Side-chain swaps in a nanobody against a DUF2829 protein

The target is a DUF2829 domain-containing protein from Alphaproteobacteria.

Target sequence: MGMGRKGEDGDTASEDQTVVGPATFGLDFGDALRALKRGERVCRAGWNGKSMWLAKTPGSIVPATAASRTGALLAYVEAESVEEVRILPHIDMRAADGSLVIGWLASQTDMLAEDWMIVPADAA

Starting nanobody, numbered sequentially along the chain: QLQLVESGGGLVQAGGSLRLSCTASGSTSVMGWFRQGPGKEREFVAYINVRSGITYYADSVKGRFTISRDNAKNTLYLQMNSLKSEDTAVYYCAARSLSDRYRTVWGKGTRVTVSS

A model of the two together, with the target as the first chain:
């Protein structure tokens, strides 16, 4: 059994090459938007511990017959007399209390922040 | 390309302290620490914006861990006090180069084991 400095705990980790990957932390809002467009979830470091994150929902085209009997989609269908409705892409938020907010509104503080992070994908 | 060299990991008893170091071979815009515990995903620990000096901490480490940087040495530190068994993980240094804002460079990691 060879006994050198090999096999000791990781206090000697200086000899290996670094690994390069995509930018995932310390992002500005522009980079966070780019991540959202790629389908990634983002959060701010200041939201840490609250399980808050953002994700983009793609747009869709839905038939007017799929509109609920109430709500904004029905009101639109009735007002515009259309057979289809195009729903534009939007950003949604998992809020701190676990609810999903459809249509997140960025504050100027959010837009100017430089603490945006990519939330890792869940393990399979 | 930017290189990161980590050191300072080891075995420590609960309640103890340890200081991690990470030396960068070039200029960085942000530097930070992430960790991956057994069977867990990699998680944020702390980072510093190099230009502004503003620091950020995970809630689980606030008040116990301090991130700092020596600009002259291009070296990032993580002072870890009041260590707990749940702090056991491989700790990774991460940085973004000033010349490539689209890439994050990761170190190979340094192992920290907190025994009870």

Every structure here is predicted, and every binding outcome is computed from those structures rather than measured.

The first trial is Y102L, and the predicted interaction with the target is essentially unaffected. Binder position 102 lies in CDR3 and makes a main-chain hydrogen bond with the backbone of target A23. Leucine makes that bond just as tyrosine does, so the aromatic ring seems to add little. The starting design remains the template, the best design so far and the one on which the next swap is made.

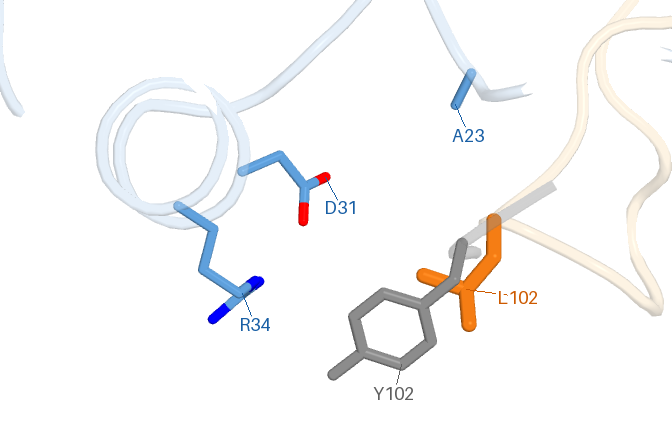
Y102L beside target A23, D31 and R34, with the old side chain in gray, the new one in orange and target residues in blue. Each close-up shows one of several predicted models, with close polar atoms joined by dashes; the description keeps to bonds found in a majority of the models.

Once A94R is made, the modelled interaction is severely undermined. Binder A94, at the base of CDR3, rests its methyl group against target F25. With arginine there, the nanobody can no longer be placed reliably on the target, probably because a long, charged side chain has no room beside that ring. The template keeps A94.

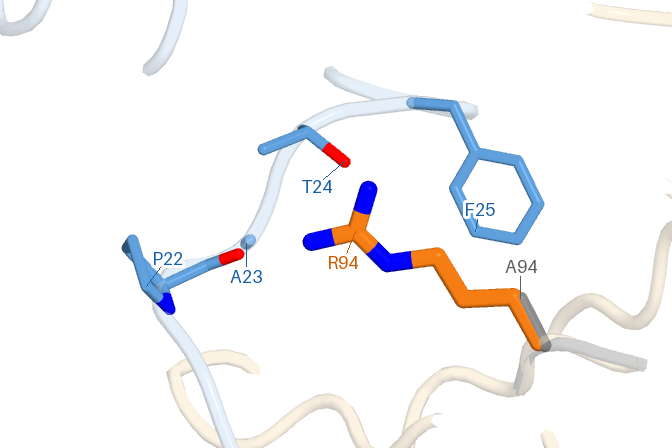
A94R laid onto the earlier design's pose, with target P22, A23, T24 and F25.

The variant pairing A94G with R96K is predicted to bind about as strongly as the template. Glycine only grazes target F25, though binder W106 now meets the ring. In CDR3, R96 lies against target A23 and hydrogen-bonds to the backbone of F25 and G26, whereas lysine keeps only the bond to G26. The tryptophan contact may offset these losses, and neither swap is carried forward.

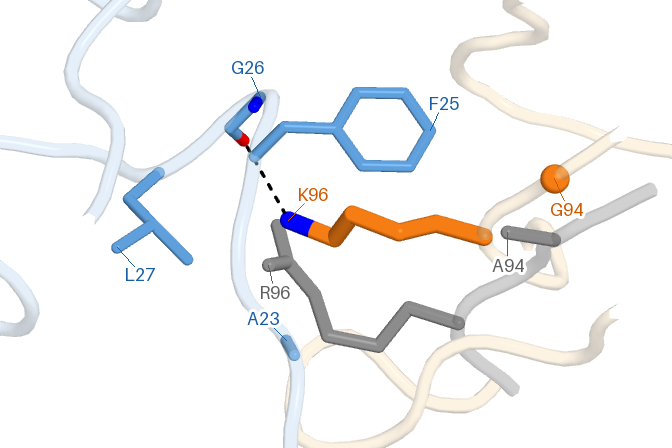
R96K and A94G with target A23, F25, G26 and L27.

With Y102D and R103T together, the predicted interaction is favoured. The direct contacts of these CDR3 neighbours stay the same: D102 bonds through its backbone to target A23, and T103 leans on target V20. Farther away, binder E41 gains a contact with target A123. Making the loop less positive might help near target R34, which sits close to binder R101, but neither swap can be credited alone. Both enter the template.

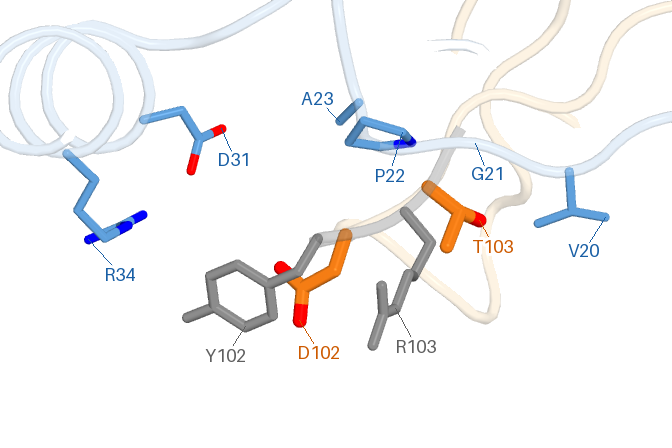
R103T and Y102D with target V20 through A23, D31 and R34.

Making D102I and T103L weakens the computed interaction. L103 still touches target V20, but I102 loses the backbone bond to target A23 and merely brushes P22 and A23. Binder R101 gives up its salt bridge to target D31, along with its closeness to R34. Binder Y47 also loses target G26, while binder Y56 gains target G46. Leucine was tolerated at 102, so a shift of the loop seems a likelier cause than hydrophobicity itself. The template stands.

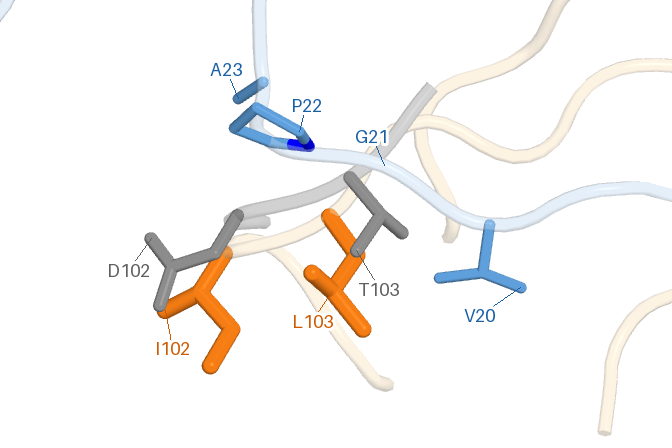
T103L and D102I alongside target V20, G21, P22 and A23.

A variant carrying Y56G and T103Y is expected to bind less strongly than the template. Binder Y56, just past CDR2, covers target A45 and D115, and glycine keeps no lasting contact there. Y103 still meets target V20. Binder R96 trades its bond to the target F25 backbone for a salt bridge with D31, binder Y47 loses target G26, and binder R101 is no longer near target R34. Removing the Y56 ring is a plausible cost, although the pairing leaves that unproven. Both swaps are dropped.

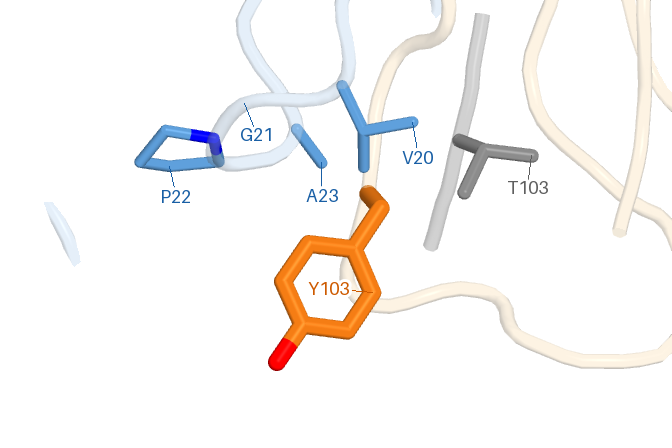
T103Y with target V20, G21, P22 and A23.

Under A94I, the interaction is predicted to be strongly disfavoured. Isoleucine still contacts target F25, as alanine does, but binder R96 comes away from target A23, while binder K108 picks up target Q17. Since an uncharged replacement also does so badly, the trouble at 94 is probably bulk, and alanine stays.

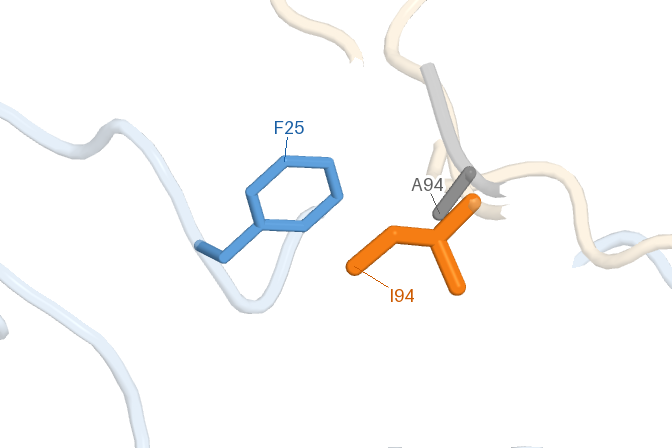
A94I next to target F25.

Once T103V is made, the modelled interaction is much as in the template. Valine has nearly the shape of threonine and sits against target V20 in its place, and binder Y47 adds a contact with target M117. The threonine hydroxyl therefore looks dispensable, but with nothing gained the template keeps T103.

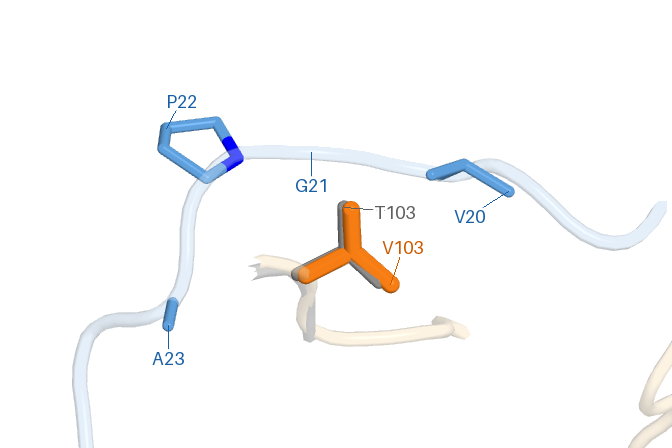
T103V beside target V20, G21, P22 and A23.

The A94K variant is predicted to bind far less strongly than the template. Where alanine fits against target F25, lysine leaves the complex without a dependable arrangement, and it is discarded. Like arginine, it presumably forces both length and charge into a tight, nonpolar space.

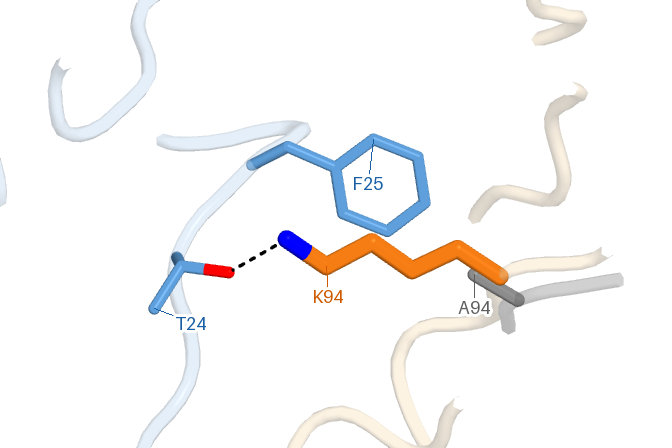
A94K with target T24 and F25.

With Y47R and V105Y, the computed interaction is heavily disfavoured. In the template, binder Y47 at the edge of CDR2 lies across target F25, G26 and D115, and V105 at the end of CDR3 touches target T18. The variant has no trustworthy binding mode, so its contacts cannot be read. Arginine may be a poor substitute for a ring beside F25, or tyrosine may crowd T18. Neither is kept.

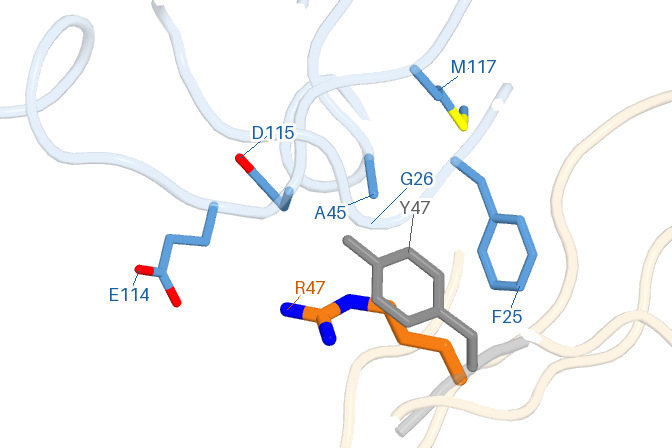
Y47R among target F25, G26, A45, E114, D115 and M117.

Once Y47F is made, the predicted interaction is strengthened. Phenylalanine retains the contacts with target F25, G26 and D115 and also reaches A45 and M117. The only chemical difference is the missing hydroxyl, which suggests that a plain ring settles better into this largely nonpolar patch. F47 joins D102 and T103 in the template.

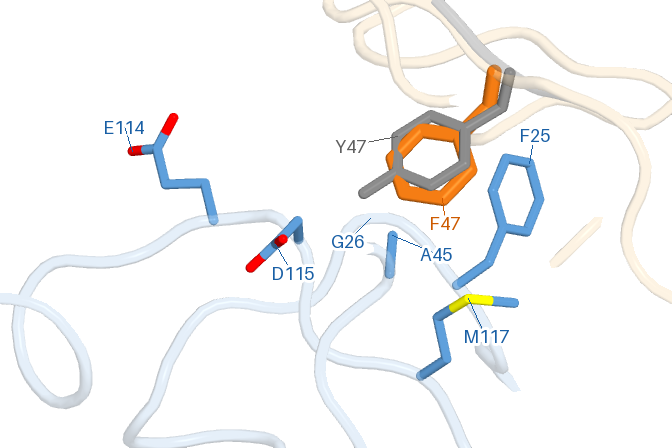
Y47F among target F25, G26, A45, E114, D115 and M117.

Combining V30I with T103D gives a variant expected to bind less strongly than the template. In CDR1, I30 touches target F25 and G26 as valine does, and D103 stays against target V20, so the contacts do not explain the loss. Extra bulk near F25 and a charge beside V20 are both candidates. The template is unchanged.

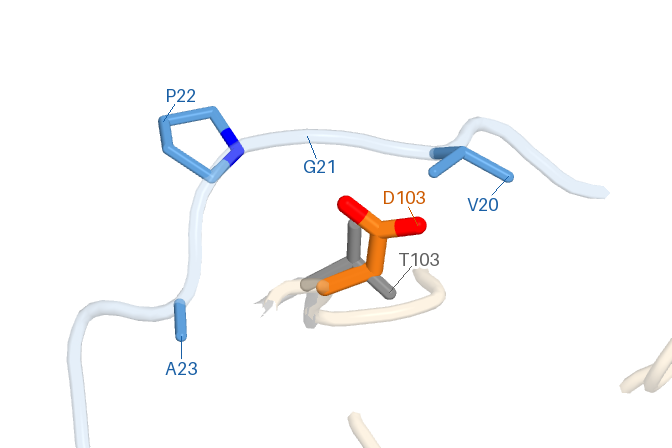
T103D with target V20, G21, P22 and A23.

Under G32K and A95V, the modelled interaction is sharply disfavoured. Binder G32, on the strand after CDR1, and A95, at the base of CDR3, each make only glancing contact with target F25. Enlarging both leaves the nanobody's placement uncertain. Their small size may be what leaves room for the target's ring, though the trial cannot say which matters more, and both are retained.

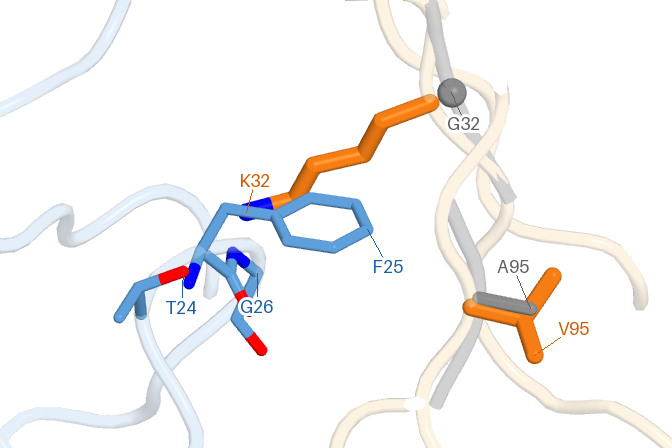
G32K and A95V laid onto the earlier design's pose, with target T24, F25 and G26.

Making A94V and T103Q undermines the predicted interaction. V94 still meets target F25 and Q103 still meets target V20, so no lost contact accounts for it. Crowding by valine would agree with the other enlargements at 94, but glutamine may share the blame. Neither swap goes forward.

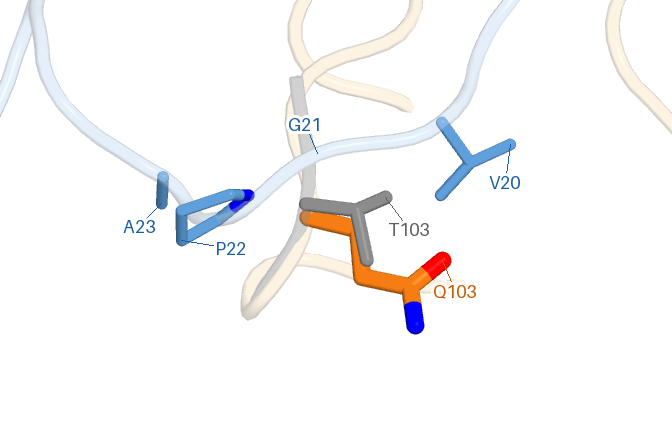
T103Q alongside target V20, G21, P22 and A23.

The A95G variant is computed to bind about as strongly as the template. Glycine skims target F25 just as alanine does, so the methyl group at 95 appears to do little for the interface. The template keeps alanine.

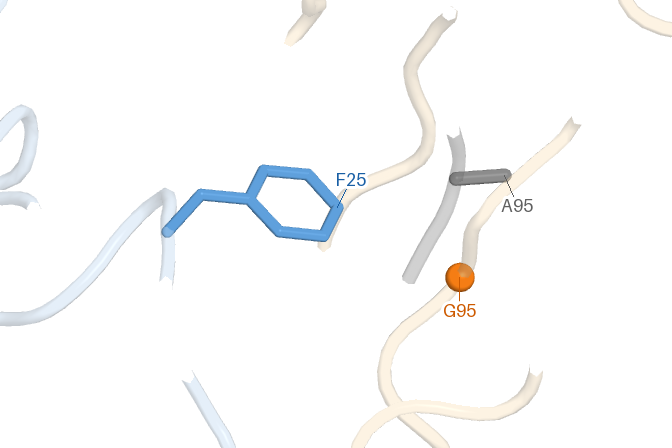
A95G next to target F25.

With G32R and T103A, the interaction is predicted to be strongly disfavoured. The template's light touch from G32 on target F25, and its T103 contact with target V20, give way to a complex too uncertain to interpret. Other replacements at 103 have all kept the V20 contact, and this outcome echoes the variant containing G32K. Suspicion therefore falls on a long cation at 32, although that swap is not tested alone. Both are set aside.

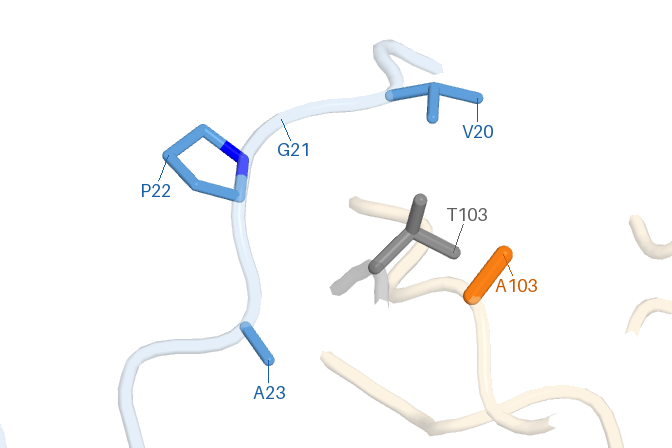
T103A laid onto the earlier design's pose, with target V20 through A23.

Once T104D is made, the modelled interaction is strengthened. In CDR3, T104 pairs its backbone with target G21, hydrogen-bonds to the backbone of P22 and T24, and touches F25. Aspartate keeps all of this except the bond to P22, and adds a contact with target A23. Elsewhere, the backbone of binder L2 gains a hydrogen bond to target T18, while binder V30, R96 and W106 lose packing against target G26, F25 and V19, respectively. A short carboxylate is a good acceptor for backbone amides, which may suit this target loop, though the mixed contact changes do not settle the cause. D104 enters the template.

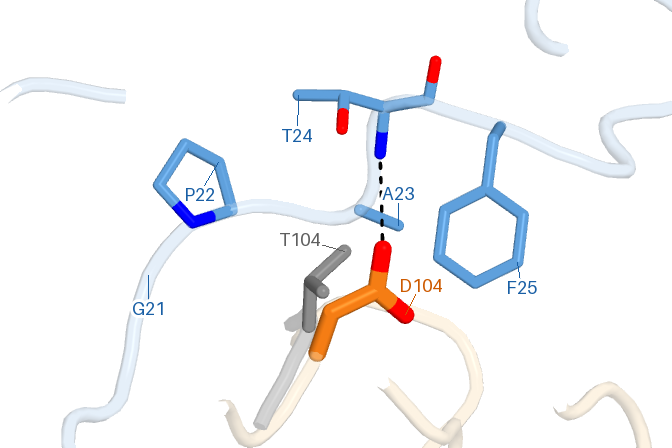
T104D, with the old binder laid onto the new pose, beside target G21 through F25.

The D104Y variant is expected to bind less strongly than this template. Tyrosine keeps the backbone pairing with target G21, spreads over P22, A23 and F25, and bonds to the backbone of F25 instead of T24. Binder R96, however, loses its bonds to target F25 and G26, and binder D102 loses its bond to target A23. A new salt bridge from R96 to target D31 and a contact from binder V30 to target G26 apparently fail to compensate. The large ring seems to displace its neighbours' hydrogen bonds, and D104 stays.

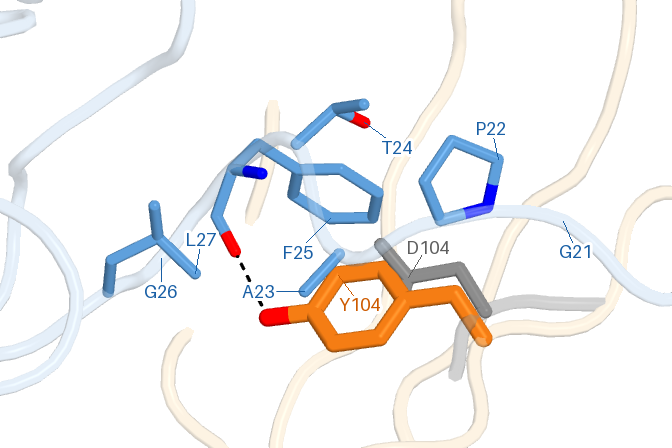
D104Y with target G21 through L27.

Under R96Y, the predicted interaction is greatly disfavoured. Arginine lies along target A23 and hydrogen-bonds to the backbone of F25 and G26, and with tyrosine no convincing complex emerges. Lysine was tolerated here alongside A94G, so the site probably needs a flexible, positively charged donor that can reach backbone carbonyls. The template keeps R96.

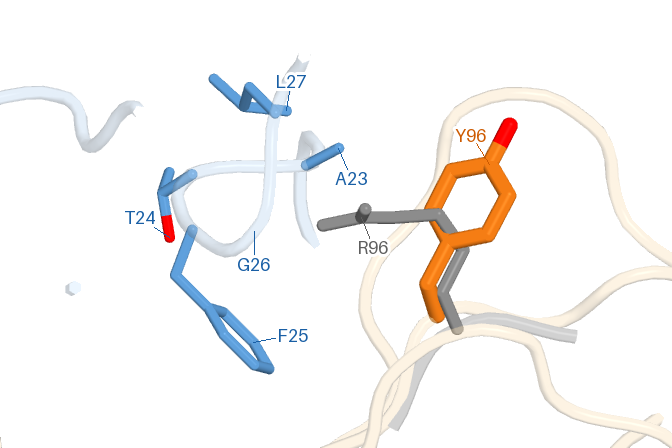
R96Y laid onto the earlier design's pose, with target A23 through L27.

The best design overall carries Y47F, Y102D, R103T and T104D. It is predicted to bind far better than the starting nanobody, and its interface is modelled with confidence.

Final sequence: QLQLVESGGGLVQAGGSLRLSCTASGSTSVMGWFRQGPGKEREFVAFINVRSGITYYADSVKGRFTISRDNAKNTLYLQMNSLKSEDTAVYYCAARSLSDRDTDVWGKGTRVTVSS

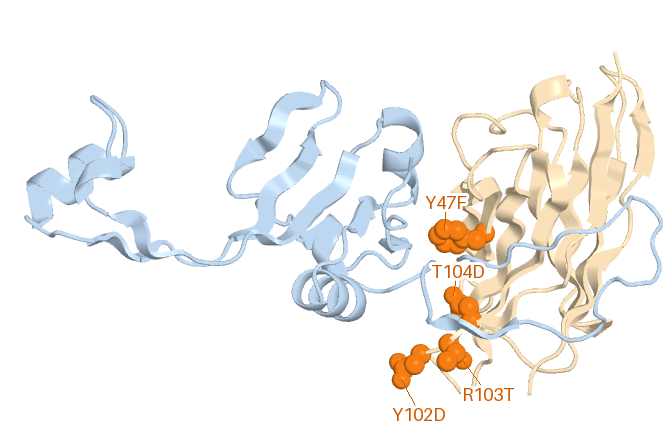
The whole final complex, with the target in pale blue, the binder in pale orange and the side chains that differ from the start as orange spheres.

The predictions favour a binder that fits closely around target F25. Binder V30, F34, F47, A94 and D104 all touch that residue, and the aromatic group of F34, F44, F47 and Y56 extends over target A45, D115 and M117. Phenylalanine does better than tyrosine at 47. Position 94 should stay as small as alanine, and paired swaps suggest keeping 32 and 95 small and retaining the ring at 56.

They also favour hydrogen bonds along the target backbone from V19 to G26, supplied by binder R96, D102, D104 and W106. That calls for a long, basic donor at 96, and aspartate is the best of the residues tried at 104. D102 and T103 help as a pair, with valine an acceptable substitute at 103. Around this core, the final model has salt bridges from binder R101 to target D28 and D31, from binder K108 to target D16, and from binder R111 to target D9, though no swap tests them directly. The things to avoid are added bulk or long cations at the small positions around target F25, and aromatic rings at 96 or 104, where they appear to cost the binder its hold on the target's backbone.